# A nanobody against a Pediococcus JAB domain

The target was a JAB domain-containing protein from Pediococcus.

Target sequence: MHLHKIFYALIKNEVIYKQELFAGIISTMAVEPFQIIQTAVLVNTPRIIIAHNHPSGRFDEPSQNDITFTQNLNKILKMVGIELIDSIIVSPNSYYSLADNRLLSE

Starting nanobody, numbered sequentially along the chain: QVQLQESGGGLVQPGGSLRLSCSASGSSISTYRMGWYRQALGKQRELVANIGRNGVTNYIDSVKGRFTISRDNAKNMVYLQMNSLKPEDTAVYFCNALQILLYDELILYDYWGQGTQVTVSS

Folding the sequences together gives this model.
């Protein structure tokens, strides 16, 4: 099993860019907000969705690290005019939306 | 397939109020995140407010306390109550329906209405 985080960019009903920012077996997430922001600016997208899974392959709720990372990222994206539509935690049969649970902002 | 039609726009004086309506057809909106975006002349379309399928709302800072988004899934309607309107609120307002499905890959359903003009006299 491996952990990865997927970056998506959206324009006009399509995913125009998909990038796996990190893949491998790790005990902690190593992706910094800068990597996501850099990609979004280079792709010139006004809206993004990010997604990741957990090492166990099944976890329905975000960790505090997931929440803090997402909220810090969203704060920065707002400053540069990019909408963070959602941050999603992926499970084999379901997903958890941070947006639906009011976790994109403090 | 969701088709969206906005109504309720018009001309209003500063400090006035308008209520925008978005009528959806083709499918129920119950599984969609619904939103209002606006686009002023010469500017990019920007989010104003959205409301999730579970009722969670978000607003941009410039409209907090003045605008209220709501949904009526039984009537397949979404509303934006706009109070204390300012000239900077002048824009075309668009209704949006968004559904994100994540199976093996991301599938995005992202539908837009034609827009309704809101003009706040300066």

Every structure and binding outcome here was computed, and none was measured.

## CDR3 near target R47

The first variant changed the binder's CDR3 by D104→G/D110→H. D104 had no steady contact, while D110 formed a salt bridge with target R47. With these changes, the binder was expected to bind more tightly, and the pair became the template, the best design so far. The pose shifted: H110 lay against target I11, and binder I100 and L102 picked up target Y95 and N93, although I100 left target I49. Glycine's flexibility may have helped the loop settle, but neither change was tested alone.

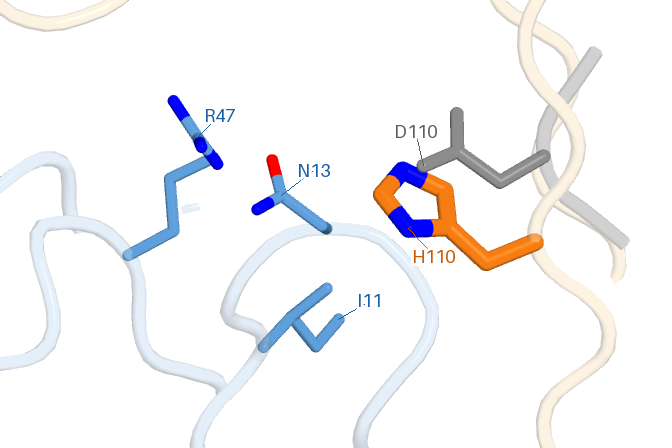
D110→H near target I11, N13 and R47, with the old side chain gray, the new one orange and target residues blue. These views use one predicted model apiece and draw its polar contacts as dashes; the discussion ignores those that don't recur across predictions.

## The acidic patch and neighboring strands

In R33→Q/L106→I, the CDR1 arginine had formed salt bridges with target D86 and D100 and hydrogen bonds to target S97 and the I85 backbone. L106 had rested on target F7, I88 and V90. Predicted affinity fell sharply as a result. No reliable pose emerged, perhaps because neutral glutamine could not pair with two carboxylates as arginine had.

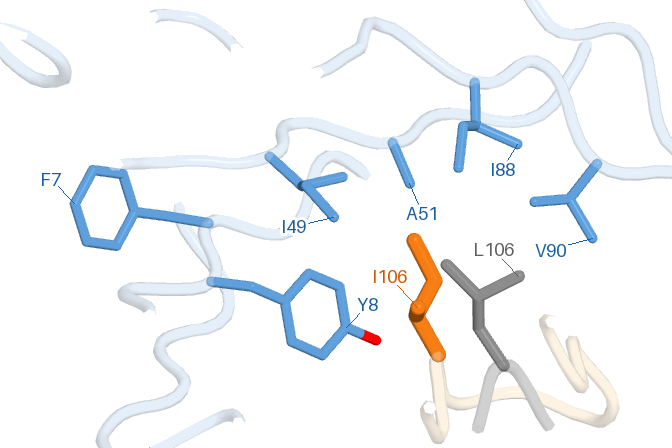
L106→I among target F7, I88 and V90.

N54→A/L98→F replaced a CDR2 hydrogen bond donor to the backbone of target D100 and a leucine that grazed target I85. Versus the template, predicted binding was far worse. The binder had no convincing placement, so the lost hydrogen bond and the added bulk both remained suspects.

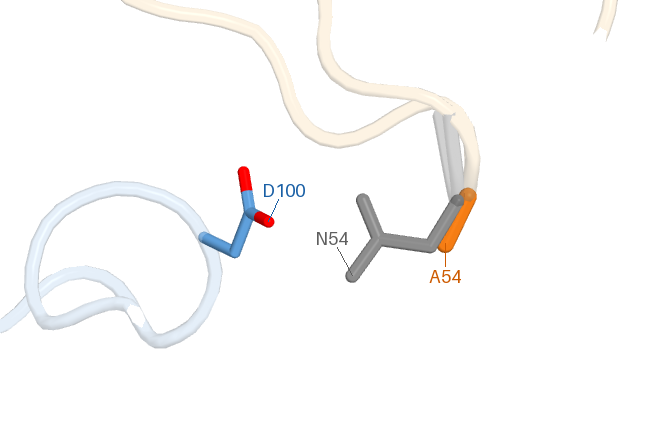
N54→A near target D100, overlaid on the template's pose.

R33→G/I100→F/L108→V altered the same arginine and two CDR3 residues. I100 had packed against target I88 and Y95 and made a backbone hydrogen bond to the latter, while L108 had met target I49. The modelled interface was likely far worse than the template's. The pose was uncertain; losing arginine's charge again was a plausible cause, though the hydrophobic changes could have contributed.

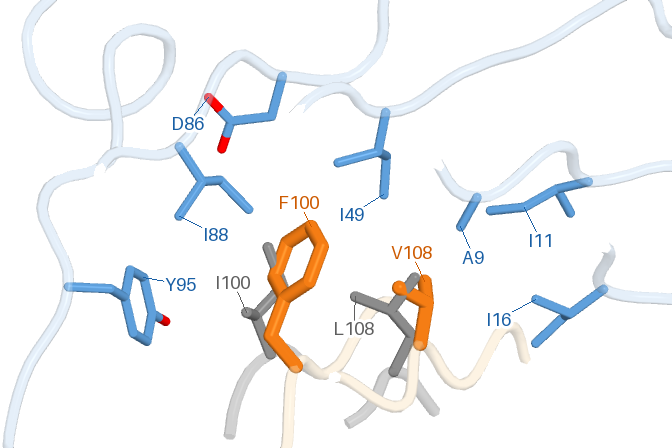
I100→F/L108→V near target I49, I88 and Y95, overlaid on the template's pose.

L108→I changed only the leucine resting on target I49. The predicted verdict was a gain, and this became the template. I108 kept that contact and also reached target Y8, L10 and V15. The two side chains are isomers, so shape was the likely explanation: branching nearer the backbone seemed to fit this hydrophobic patch better.

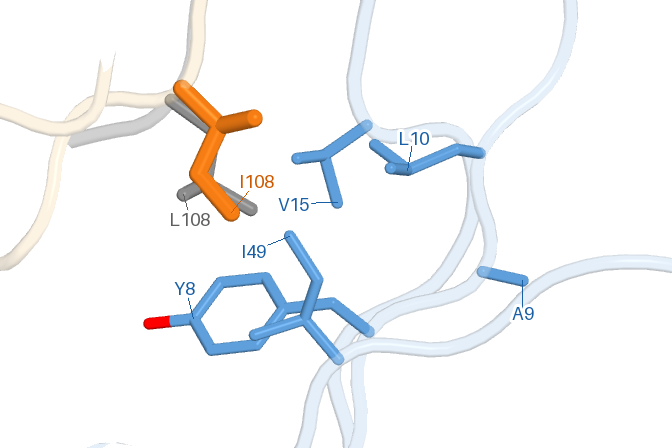
L108→I among target Y8, L10, V15 and I49.

R33→F/V56→R/L102→W touched all three loops. R33 had held the acidic pair, V56 had leaned on target R102, and L102 had covered target V90, N93 and S94. With these changes, the binder was expected to bind far less tightly. No dependable pose was found. Missing salt bridges, repulsion between arginines and tryptophan's bulk were all possible reasons.

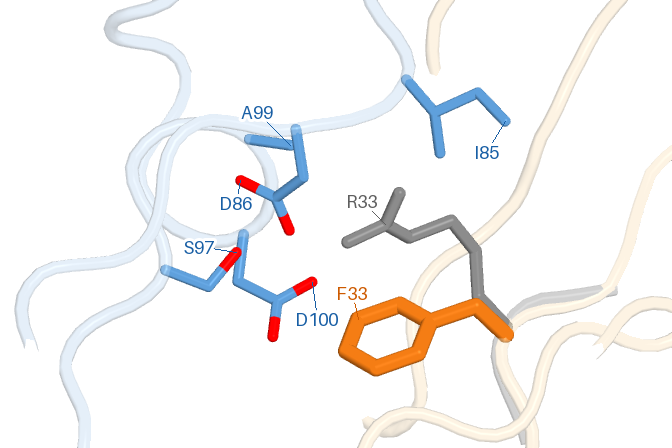
R33→F near target I85, D86 and D100, overlaid on the template's pose.

## The flanks of CDR3

In T57→I/Q99→L/H110→D, T57 and H110 had used their backbones to hydrogen-bond with target R102 and N13, respectively, and Q99 had no regular partner. Predicted affinity held about level, so the template stayed. D110 restored the salt bridge to target R47, which gained a hydrogen bond from binder Y37 and lost one from binder R45. I57 only brushed target R102, and L99 found no partner. The gains and losses apparently cancelled.

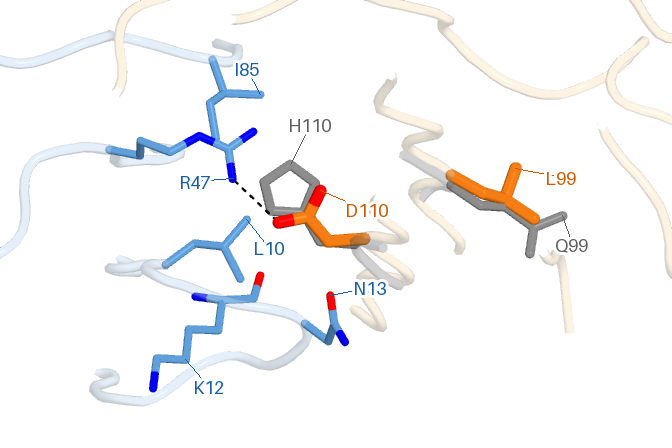
H110→D/Q99→L near target N13, R47 and I85.

L98→F/E105→D/L106→I followed. L98 had lightly touched target I49 and I85, E105 had formed a salt bridge with target K18, and L106 had spanned target Y8, I88 and V90. Versus the template, predicted binding was worse. F98 packed more fully, but the shorter D105 hardly reached the lysine and I106 kept only V90, losses that probably outweighed it. Because a pose survived, F98 and I106 alone seemed unlikely to explain the earlier vanished poses.

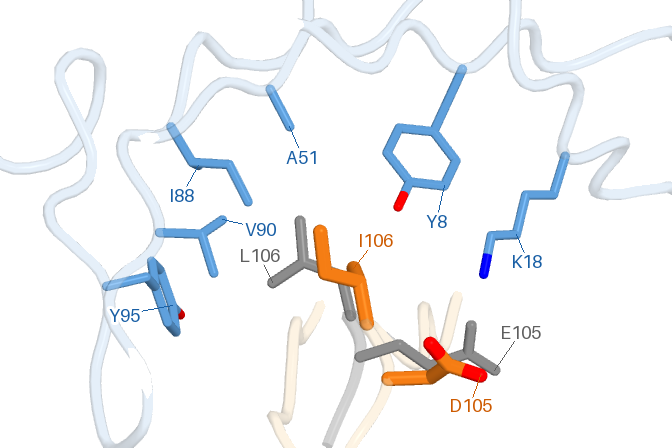
L106→I/E105→D near target Y8, K18, I88 and V90.

L106→Y/Y111→R replaced that same leucine and a tyrosine lying against target N13. The modelled interface was likely far worse than the template's. Y106 retained only target V90, R111 scarcely met N13, and binder L102 and W112 lost their packing on target V90 and R47. Tyrosine may have been too large for leucine's niche, though R111 could have shared the blame.

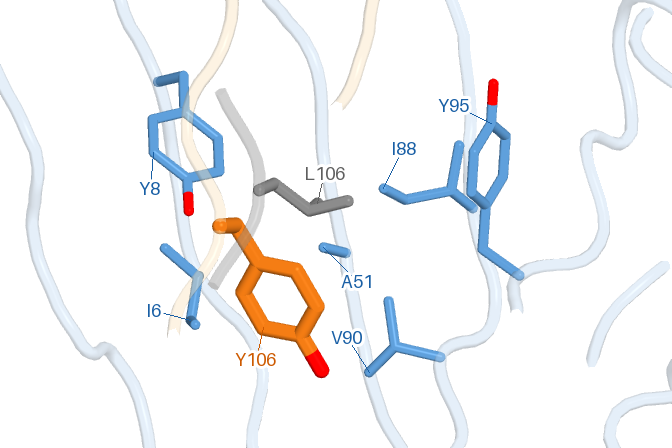
L106→Y among target Y8, I88 and V90.

## The turn at target S91 to S94

In L101→V/L102→N/H110→D, L101 had skimmed target Y95, L102 had packed against target V90, N93 and S94, and H110 had bonded to the target N13 backbone. The predicted verdict was a gain, and all three changes entered the template. N102 hydrogen-bonded to the backbones of target S91 and S94 while still packing on N93 and S94. V101 remained peripheral, D110 paired with target R47, and binder E105 lost its salt bridge. Asparagine's amide plausibly suited the turn's exposed backbone, although it was not changed in isolation.

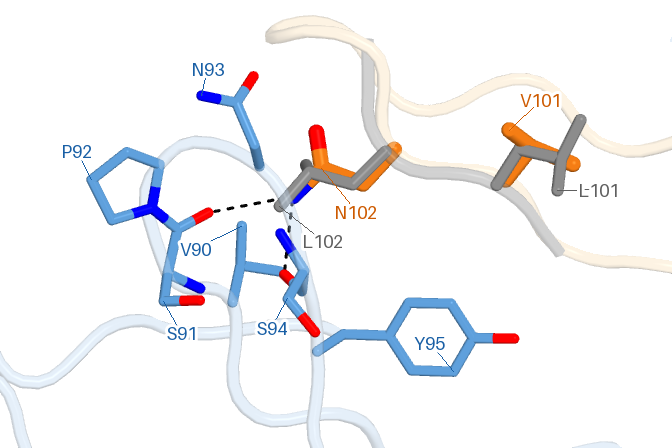
L102→N/L101→V beside target V90 through Y95.

N102→E replaced just that asparagine, with its two backbone partners. With this change, the binder was expected to bind less tightly. E102 made only glancing contacts, and binder L106 came away from target V90. Glutamate is longer and its carboxylate cannot donate hydrogen bonds, which probably made it a poor match for backbone carbonyls.

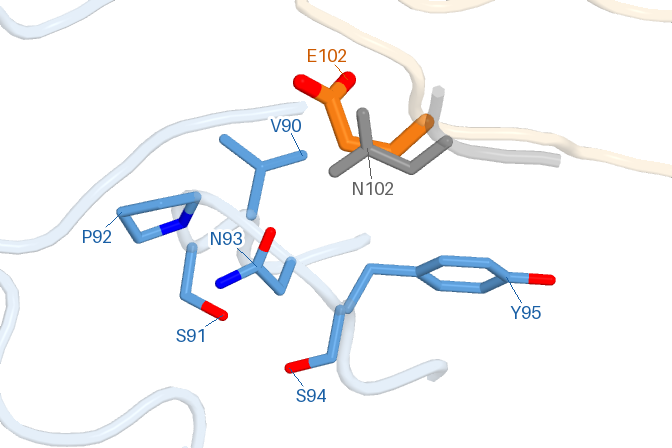
N102→E beside target S91, N93 and S94.

N102→T put a small hydroxyl side chain in place of the same amide. Predicted affinity decreased as a result. T102 kept the hydrogen bond to target S94 and packed on target Y95, but the bond to S91 was gone, and binder L106 again left target V90. Polarity alone seemed insufficient without asparagine's reach and geometry.

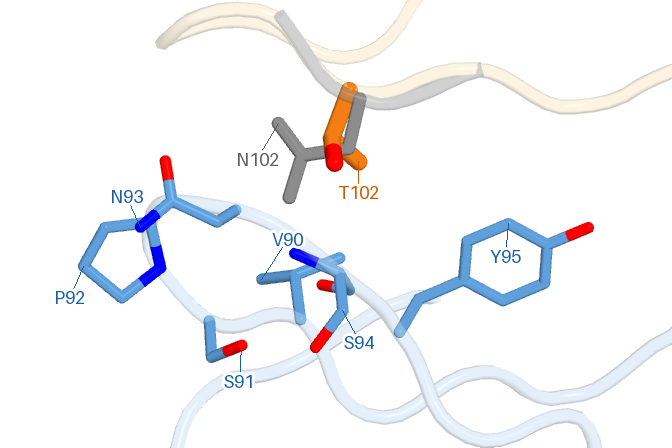
N102→T beside target S91, S94 and Y95.

## The hydrophobic face and its rim

In N54→L/V101→I/I108→E, N54 and V101 had made only light contact with target D100 and Y95, whereas I108 had nestled among target Y8, L10, V15 and I49. Versus the template, predicted binding was far worse. The complex had no trustworthy pose. Placing a charge in a hydrophobic patch was the likeliest problem, though the earlier variant lacking N54 had also lost its pose.

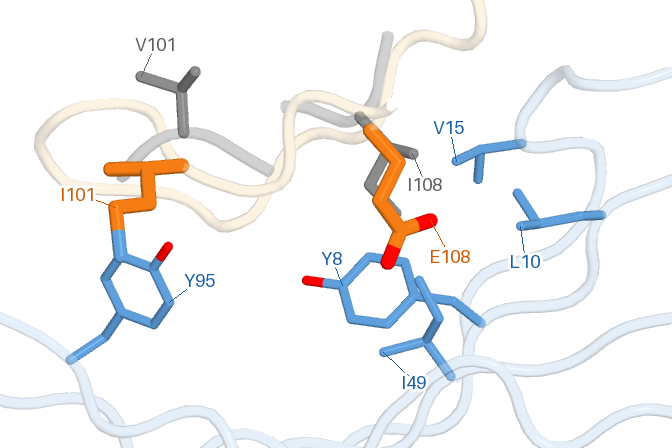
I108→E/V101→I near target Y8, L10, V15, I49 and Y95, overlaid on the template's pose.

L98→Q/I100→V changed a leucine packed against target I85 and an isoleucine covering target I49, I88 and Y95. The modelled interface was likely far worse than the template's. Q98 made only faint contacts, V100 kept only Y95, and binder R33 lost its bond to the target I85 backbone. New hydrogen bonds from binder R33 and R53 apparently could not make up for the thinner hydrophobic core.

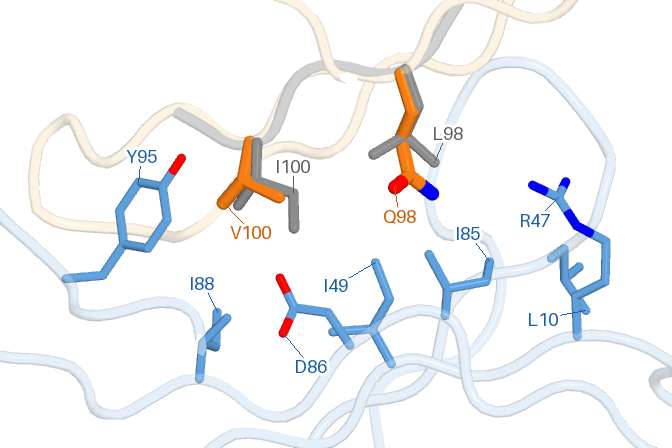
I100→V/L98→Q near target I49, I85, I88 and Y95.

In V56→I/N96→S/G104→Y, V56 had rested on target R102, N96 had brushed target R47, and G104 had passed close to target P92 and N93. The predicted verdict was a large loss. I56 broadened its contacts and Y104 reached target V90, while S96 had no lasting partner. The pose shifted, however, costing binder R33 its bond to target I85, and binder I100 both its packing on target I88 and its bond to Y95. Replacing glycine may have reshaped the loop at these anchors' expense.

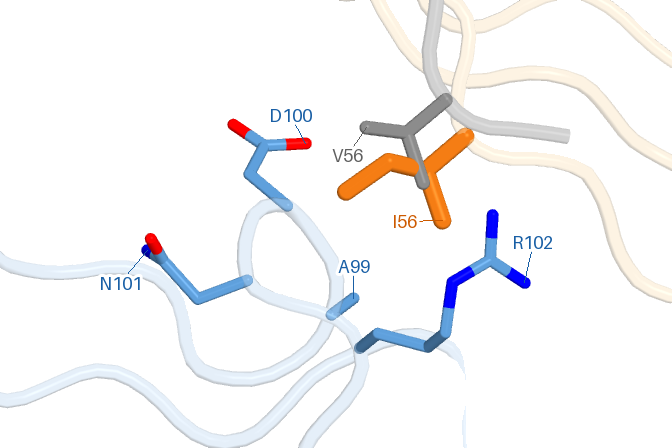
V56→I beside target D100, N101 and R102.

L98→W/N102→D replaced the leucine on target I85 and the asparagine bonded to target S91 and S94. With these changes, the binder was expected to bind far less tightly. No credible pose remained. Aspartate has asparagine's shape but lacks its donor group, and tryptophan may have crowded the core; their effects could not be separated.

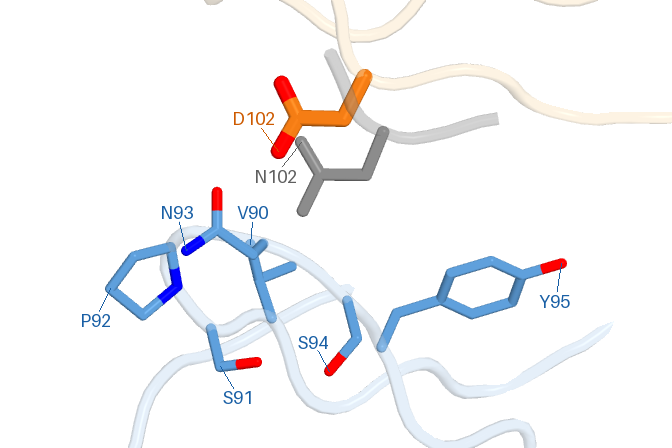
N102→D beside target S91, N93 and S94, overlaid on the template's pose.

In T57→D/L106→D/Y111→N, T57 had made a backbone hydrogen bond to target R102, L106 had covered target Y8, I88 and V90, and Y111 had grazed target N13. Predicted affinity dropped steeply as a result. D57 and D106 formed salt bridges with target R102 and K18, respectively, but leucine's contacts disappeared, binder I100 lost its backbone bond, and binder N102 lost its packing. Surface ion pairs were probably poor compensation for that hydrophobic cover.

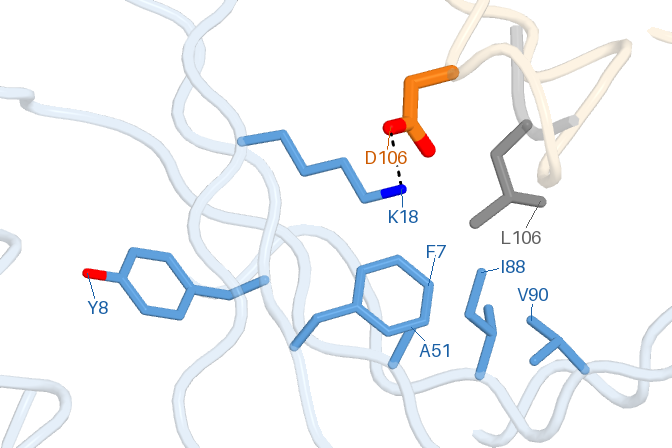
L106→D near target Y8, K18, I88 and V90.

## What the target wanted

The best design carried L101→V/L102→N/D104→G/L108→I, with position 110 back to aspartate. It was predicted to bind far better than the start, with moderate confidence in its interface.

Final sequence: QVQLQESGGGLVQPGGSLRLSCSASGSSISTYRMGWYRQALGKQRELVANIGRNGVTNYIDSVKGRFTISRDNAKNMVYLQMNSLKPEDTAVYFCNALQIVNYGELIIYDYWGQGTQVTVSS

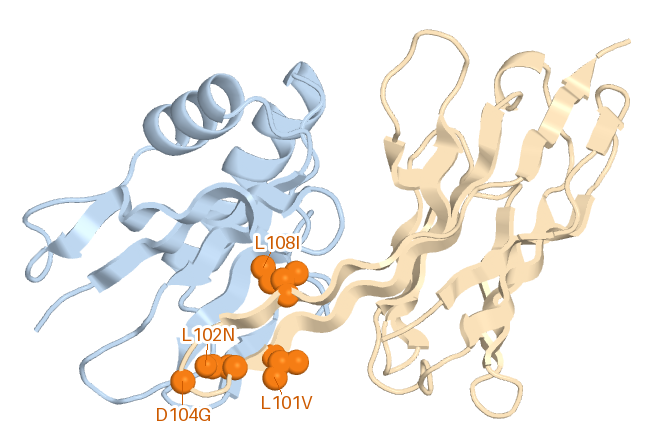
The final complex, with the target pale blue, the binder pale orange and side chains differing from the start as orange spheres.

The predictions favored aliphatic side chains across the target's hydrophobic strands: binder L98 on target I85, I100 on I49, I88 and Y95, L106 on Y8, I88 and V90, and I108 on Y8, L10, V15 and I49. Shape mattered, since isoleucine outperformed leucine at 108 in a direct comparison.

Around that core, they favored binder R33 against target D86 and D100, and binder N102 against the backbone of target S91 and S94, where it beat glutamate and threonine. Binder Y37 and D110 engaged target R47, although histidine was also tolerated at 110. Binder V56 and T57 met target R102.

The predictions argued against replacing R33, N54 or G104, putting acids at 102, 106 or 108, or adding aromatic bulk to the core. Most of those warnings came from combined changes, so they were less certain than the single comparisons at 102 and 108.